# Nanobody designs against a molybdopterin synthase sulfur carrier subunit

The target is the molybdopterin synthase sulfur carrier subunit from Planctomycetota: MNIRVIISGRHYDQLGHVPGELSLEEGASVDEALGVIQAALPEGNRLPPSCLVAVSGQHLGTLASHQERTLTEGDELVVIAPVAGG

The starting nanobody, numbered sequentially rather than by an antibody scheme: QVKLEESGGGLVQAGRSLRLSCAASEHISDDKVLGWFRQAPGKERESVAVILWGRVITSYADSVKGRFTISRDNAKKTLYLQMNSLKPEDTAVYYCAARSITLDAWYSWGQGTQVTVSS

Folding the sequences together gives this model.
Amino acid sequence: MNIRVIISGRHYDQLGHVPGELSLEEGASVDEALGVIQAALPEGNRLPPSCLVAVSGQHLGTLASHQERTLTEGDELVVIAPVAGG
Amino acid sequence: QVKLEESGGGLVQAGRSLRLSCAASEHISDDKVLGWFRQAPGKERESVAVILWGRVITSYADSVKGRFTISRDNAKKTLYLQMNSLKPEDTAVYYCAARSITLDAWYSWGQGTQVTVSS
């Protein structure tokens, strides 16, 4: 199954090879997807723990502390990063 | 610490295919992310594809999406990269690497295998 990935924030929208889509097995969790996204970022980059996390319009909390959720076909995972330098 | 060794590189004509392999020295646990990276002459090393070992979750660089496929065989402790429709711009040294899904860094790297695509 596939999900869309959107990473938003002034600094992160300029990273280049940010994943826009993930392919995943049935039953994949938000935590697993976030871990793969972070692994796919350009070397030396990471998402701050304070990033907001939402799936298909449902706010889950932050990278550091969010609700668990299983992903389904066509979900959209949104990560909103804070402004760089702040 | 796991040791990684790449193989399968070579010289090929544009439009052809290669399959890279990356052999691990020991069992790879479910919480590991493995990946293929490449470094072309005069360029920084870039991510090509990554895979979560336990539950298969994959991500690809836009430049290879639809042409390259990452896969793994847990029993053989081997990561693969199937590279189809190769282009001269795919010419690079290809590396495999491993990290934990929870860590911030790739902690093990292979020595690399050269892929050269001629027009």

All structures and outcomes here are computed predictions, and none has been checked by experiment.

Design 1. R55T, T58L and D104T give a far poorer predicted binder, with no reliable pose. In the parent sequence, R55 (CDR2) and D104 (CDR3) form salt bridges with target E32 and R46 respectively, while T58 makes a backbone hydrogen bond with target S23. Removing both charge pairs together may be too costly.

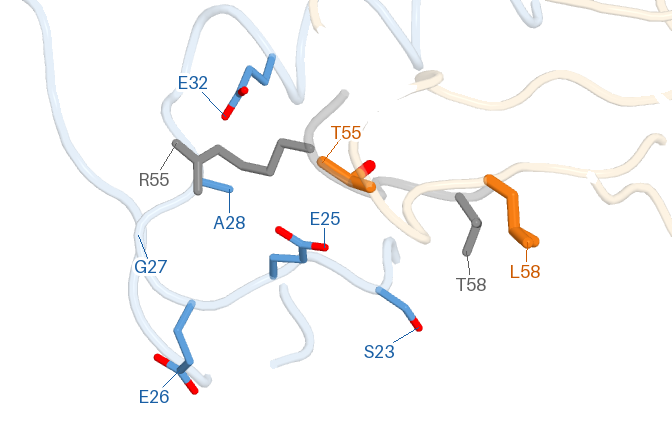
R55T and T58L near target S23, E25 and E32, with old side chains gray, new ones orange and target residues blue. Each close-up shows one of several predicted models, with close polar atoms joined by dashes; the text counts only contacts that most of the models share.

Design 2. With V33L, I101Y and D104E, the nanobody ranks lower. L33 in CDR1 extends its packing from target A39 to G35 and V36, and E104 keeps the salt bridge. However, Y101 loses the isoleucine's contacts with target E32 and G35, perhaps because a ring fits poorly against this helix, and framework F37 leaves target E43.

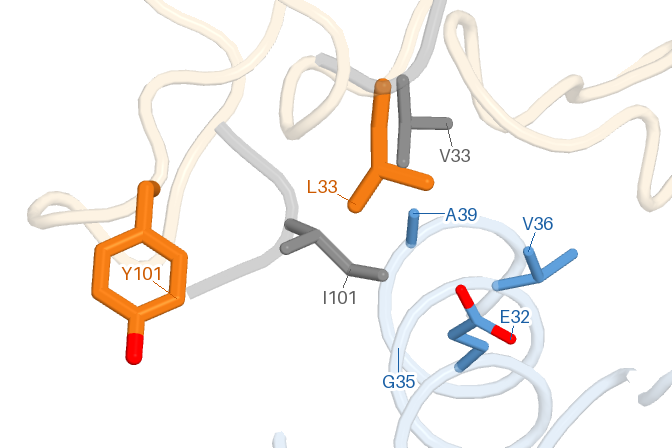
V33L and I101Y with target E32, G35, V36 and A39.

Design 3. R55Q, V56N and T102Y come out behind in the prediction. Neutral Q55 still touches target E32, but loses the salt bridge and the contacts from E25 to A28. N56 hydrogen-bonds to target E25, though the valine's backbone-to-backbone bond is gone. Neither residue at binder position 102 makes a lasting contact.

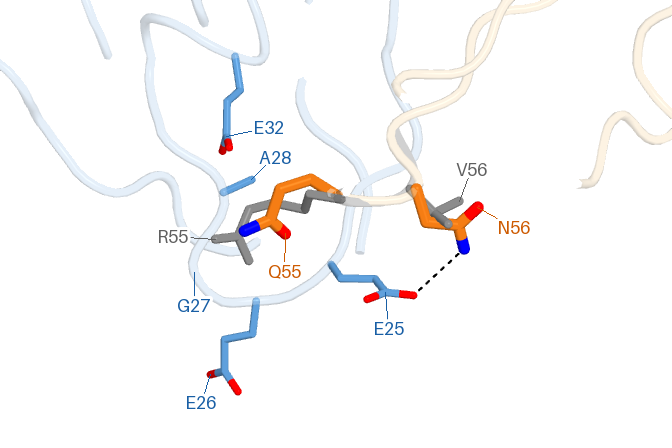
R55Q and V56N with target E25 to A28 and E32.

Design 4. V56N, D104Y and W106E are predicted to be tolerated, ranking about level with the parent sequence, which is retained. N56 loses the backbone bond to target E25, and E106 gives up target A39. Y104 trades its salt bridge for packing against target R46 and P49, and binder Y107 gains a hydrogen bond to the A39 backbone. These changes may offset one another.

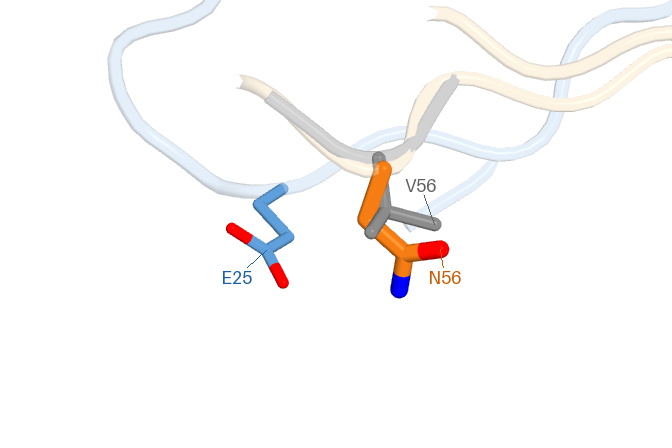
V56N beside target E25.

Design 5. L52P, I57R and R99N bring a large predicted loss and no dependable pose. In the parent sequence, L52 touches target E32, R99 touches target A39, and I57 lies in a largely nonpolar patch that includes target L22, L24 and V36. Burying a charge there is probably costly, and proline may distort CDR2.

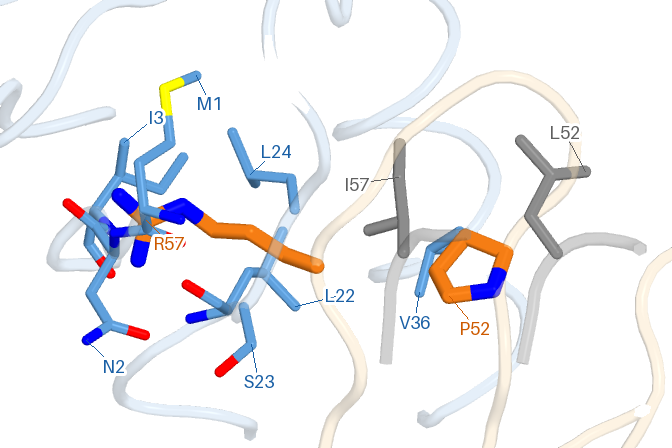
I57R and L52P, laid onto the earlier pose, with target L22, L24 and V36.

Design 6. V33I, S59T and T102Y are predicted to be advantageous, and this becomes the parent sequence. I33 adds target V36 to its contact with A39. Where S59 only grazed the target, T59 rests on P19 and L22 and hydrogen-bonds to the E21 backbone. An extra methyl group at each site plausibly improves the fit. Y102 makes no stable contact, and binder R55 lets go of target E25 to G27.

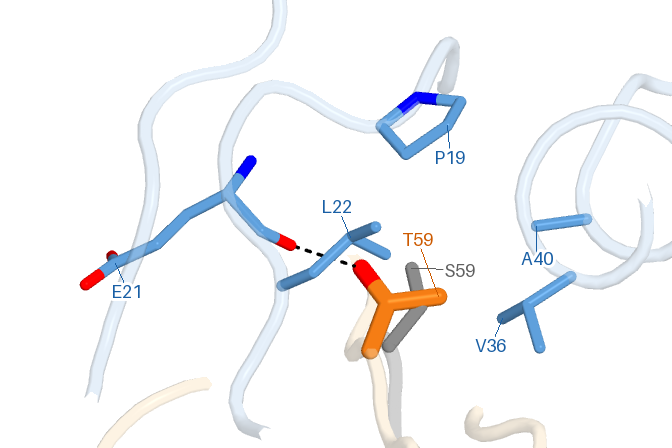
S59T with target P19, E21, L22, V36 and A40.

Design 7. R55M, I57L and T59I rank far lower, and the complex cannot be modelled confidently. Methionine cannot form a salt bridge with target E32, isoleucine lacks the hydroxyl of T59, and leucine changes the branching that meets target L24 and V36. Hydrophobicity alone does not seem enough for this surface.

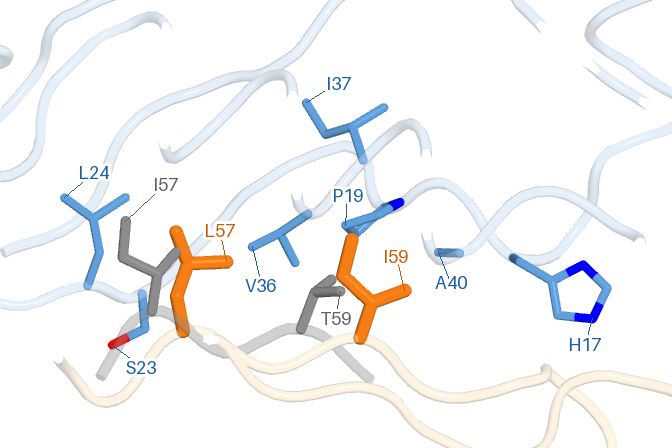
I57L and T59I with target P19, L24, V36 and A40.

Design 8. L52Y, R55N and D104E are predicted to be severely damaging, leaving the pose uncertain. Binder L52 and R55 both meet target E32 in the parent sequence, so a bulky ring and a short amide may disrupt the same site. E104 retains the charge that paired with target R46.

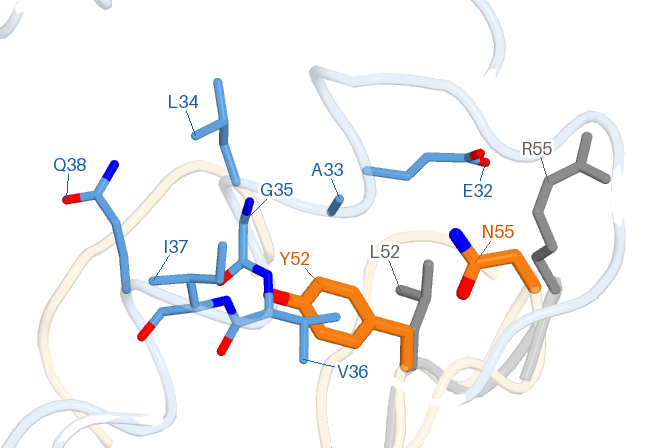
R55N and L52Y, laid onto the earlier pose, beside target E32 to Q38.

Design 9. V50L, T59K and R99K fall far behind in the prediction, without a trustworthy pose. V50 and R99 had faced target A40 and A39, small residues that may let the helix sit too close for a larger side chain at binder position 50. A long, charged lysine also seems ill suited to the snug site of T59.

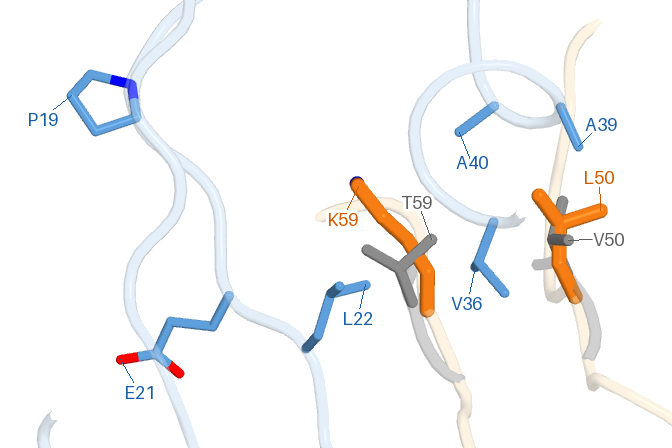
T59K and V50L with target P19, L22, A39 and A40.

Design 10. I57V, T59S and W106K make a much poorer predicted binder. V57 holds target L24 and V36 but loses L22 and E32. S59 again only brushes the surface, without the bond to target E21, and K106 does not replace the tryptophan's contact with target A39. Thinner packing at all three sites is a likely cause.

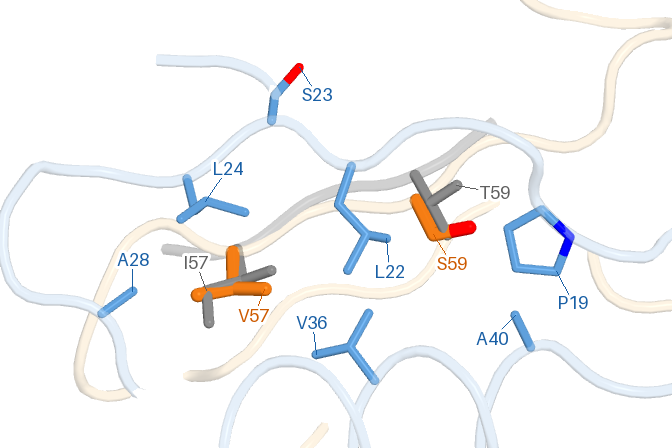
I57V and T59S with target P19, L22, L24 and V36.

Design 11. R55Q, V56N and T58Y rank higher and are carried into the parent sequence. Y58 keeps the backbone bond with target S23 and now also packs against that strand residue. Q55 touches target E32 without a salt bridge, and N56 makes only glancing contact. Both also appear in the lower-ranked design 3, so Y58 may be what helps, although the background differs too.

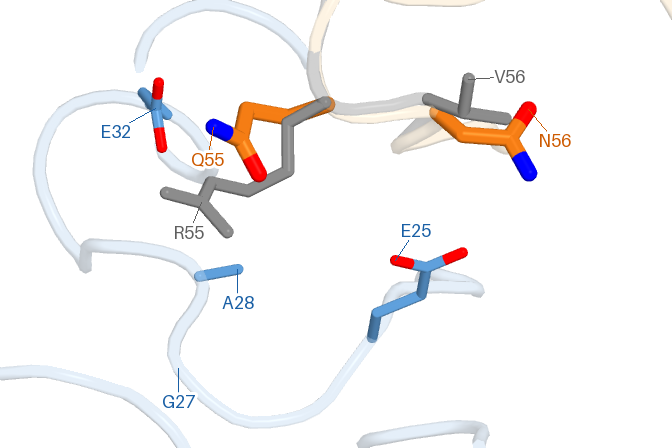
R55Q and V56N with target E25, G27, A28 and E32.

Design 12. V50P, S100D and D104A yield a predicted gain and form the new parent sequence. The compact P50 ring covers target A39 as well as A40. Binder I57 gains target A33, and Y102 now packs against and hydrogen-bonds to target D31. D100, like the serine before it, has no steady partner, and A104 abandons target R46. Closer seating on the helix may outweigh that lost salt bridge.

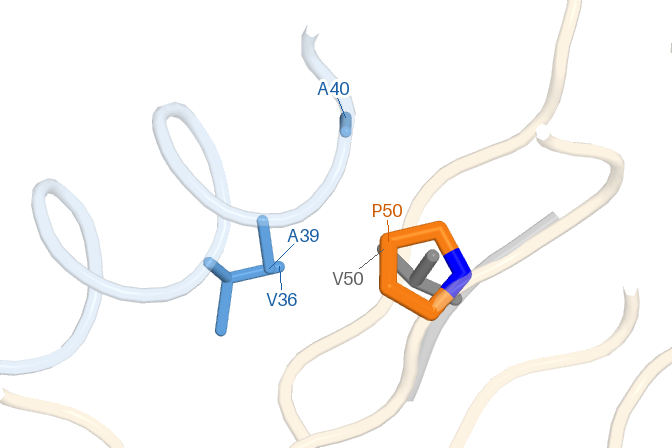
V50P with target V36, A39 and A40.

Design 13. With T59W, R99T and Y102Q, the predicted loss is large. W59 reaches target P19 and A40 but loses L22 and the bond to E21. The shorter T99 scarcely meets target A39, and Q102 leaves D31. Binder P50 and I57 also shed helix contacts, suggesting a looser fit overall.

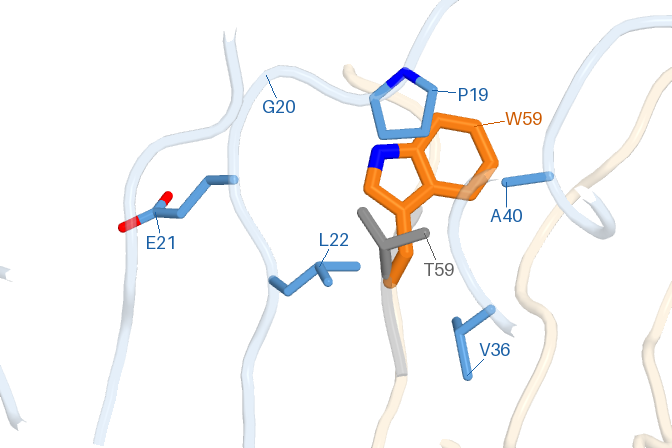
T59W with target P19 to L22, V36 and A40.

Design 14. Q55Y, Y58F and W106Y rank much lower. Each keeps its target partner (E32, S23 and A39 respectively), and Y106 even adds a hydrogen bond to the A39 backbone. Elsewhere, binder F37 loses target E43, I57 loses A33, and Y102 loses its bond to D31. These shifts do not clearly explain so large a drop.

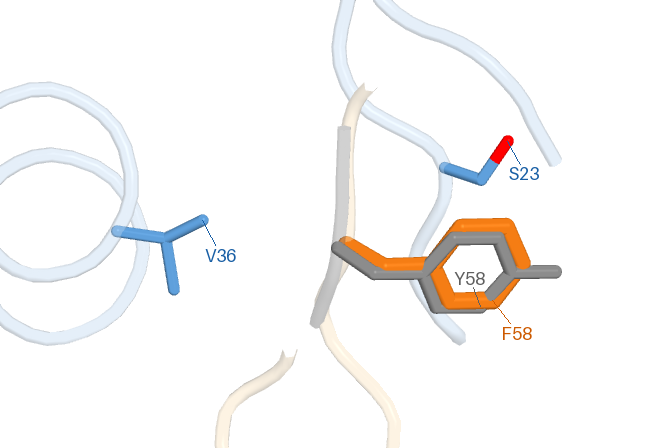
Y58F with target S23 and V36.

Design 15. L52I, I57V and Y58F give a far poorer predicted binder with no settled pose. Though conservative, the mutations change the branching next to target E32, shorten the side chain facing target L24 and V36, and remove the hydroxyl from the ring beside target S23. CDR2 appears to need a precise shape.

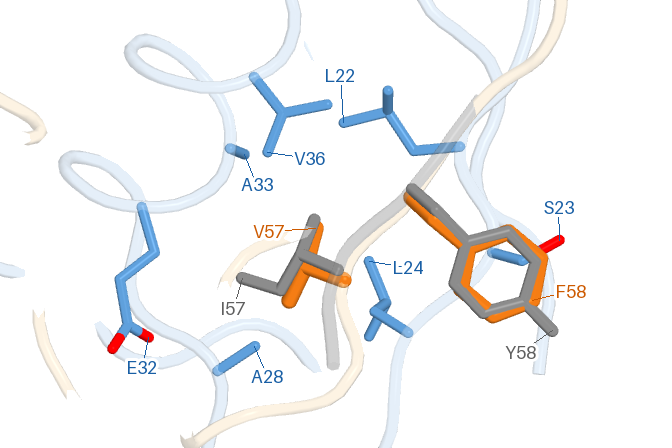
I57V and Y58F with target S23, L24, E32 and V36.

Design 16. Q55N, I57Y and Y58S come out far behind in the prediction, and no credible pose emerges. Tyrosine may be too large for the space between target L24 and V36. Serine removes the ring that lay on target S23, and asparagine has less reach toward target E32.

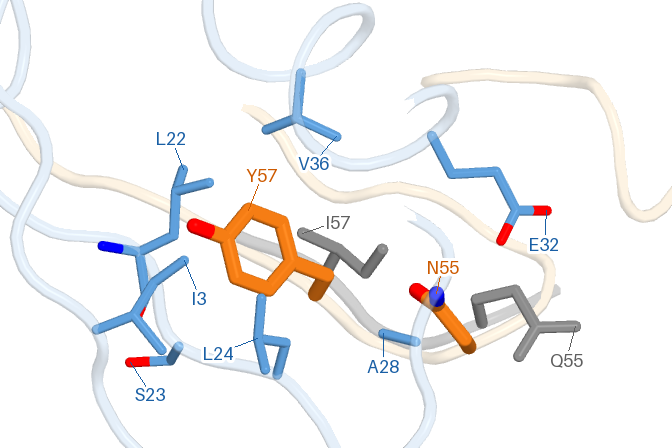
I57Y and Q55N, laid onto the earlier pose, with target L24, E32 and V36.

Design 17. P50E, L52Y and T59S are predicted to be highly damaging, with the pose unresolved. Glutamate brings a charge to the site facing nonpolar target A39 and A40, tyrosine may crowd target E32, and serine lacks the methyl group that probably helps T59 sit on target P19 and L22.

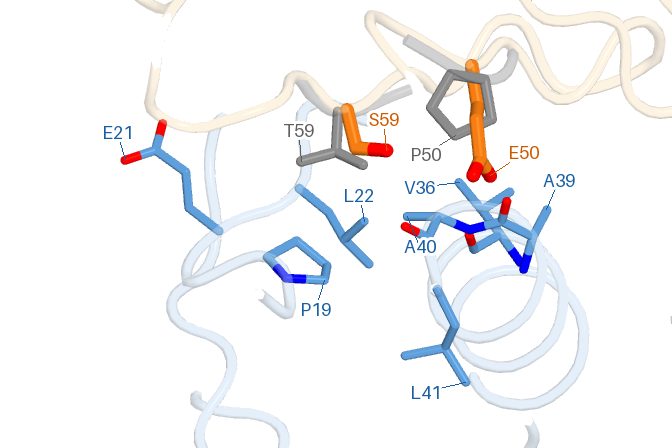
T59S and P50E, laid onto the earlier pose, with target P19, L22, A39 and A40.

Design 12 is the best overall, with a confidently modelled interface and a predicted rank far above the start. It carries V33I, V50P, R55Q, V56N, T58Y, S59T, S100D, T102Y and D104A: QVKLEESGGGLVQAGRSLRLSCAASEHISDDKILGWFRQAPGKERESVAPILWGQNIYTYADSVKGRFTISRDNAKKTLYLQMNSLKPEDTAVYYCAARDIYLAAWYSWGQGTQVTVSS

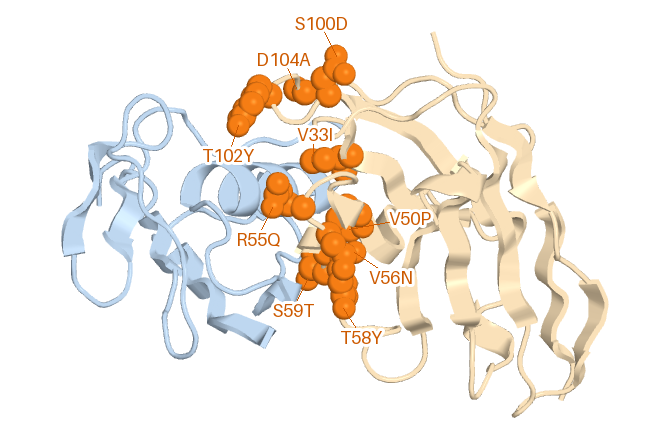
The final complex, with the target pale blue, the binder pale orange and side chains that differ from the start as orange spheres.

The predictions favor close, shape-matched packing on the target's helix from D31 to A40 and on its neighboring strand. On the binder, that means isoleucine at 57 between target L24 and V36, leucine at 52 against E32, and compact nonpolar residues, I33 and P50, over V36, A39 and A40. Along the strand, they favor a tyrosine at 58 that packs on target S23 and keeps the backbone bond, and a small, branched hydrogen-bonding residue, T59, at P19, E21 and L22.

In CDR3, R99 and W106 cover target A39, I101 meets E32 and G35, and Y102 reaches D31. Framework F37, R45 and W109 surround target E43, and K65 pairs with target E21. The original salt bridges from binder positions 55 and 104 appear dispensable in a suitable background.

The predictions argue against replacing binder L52, I57, T59 or R99, even conservatively, and against adding charge or bulk at 50, 57 or 59. Because mutations were always made in groups, these preferences are inferred from recurring patterns rather than isolated effects.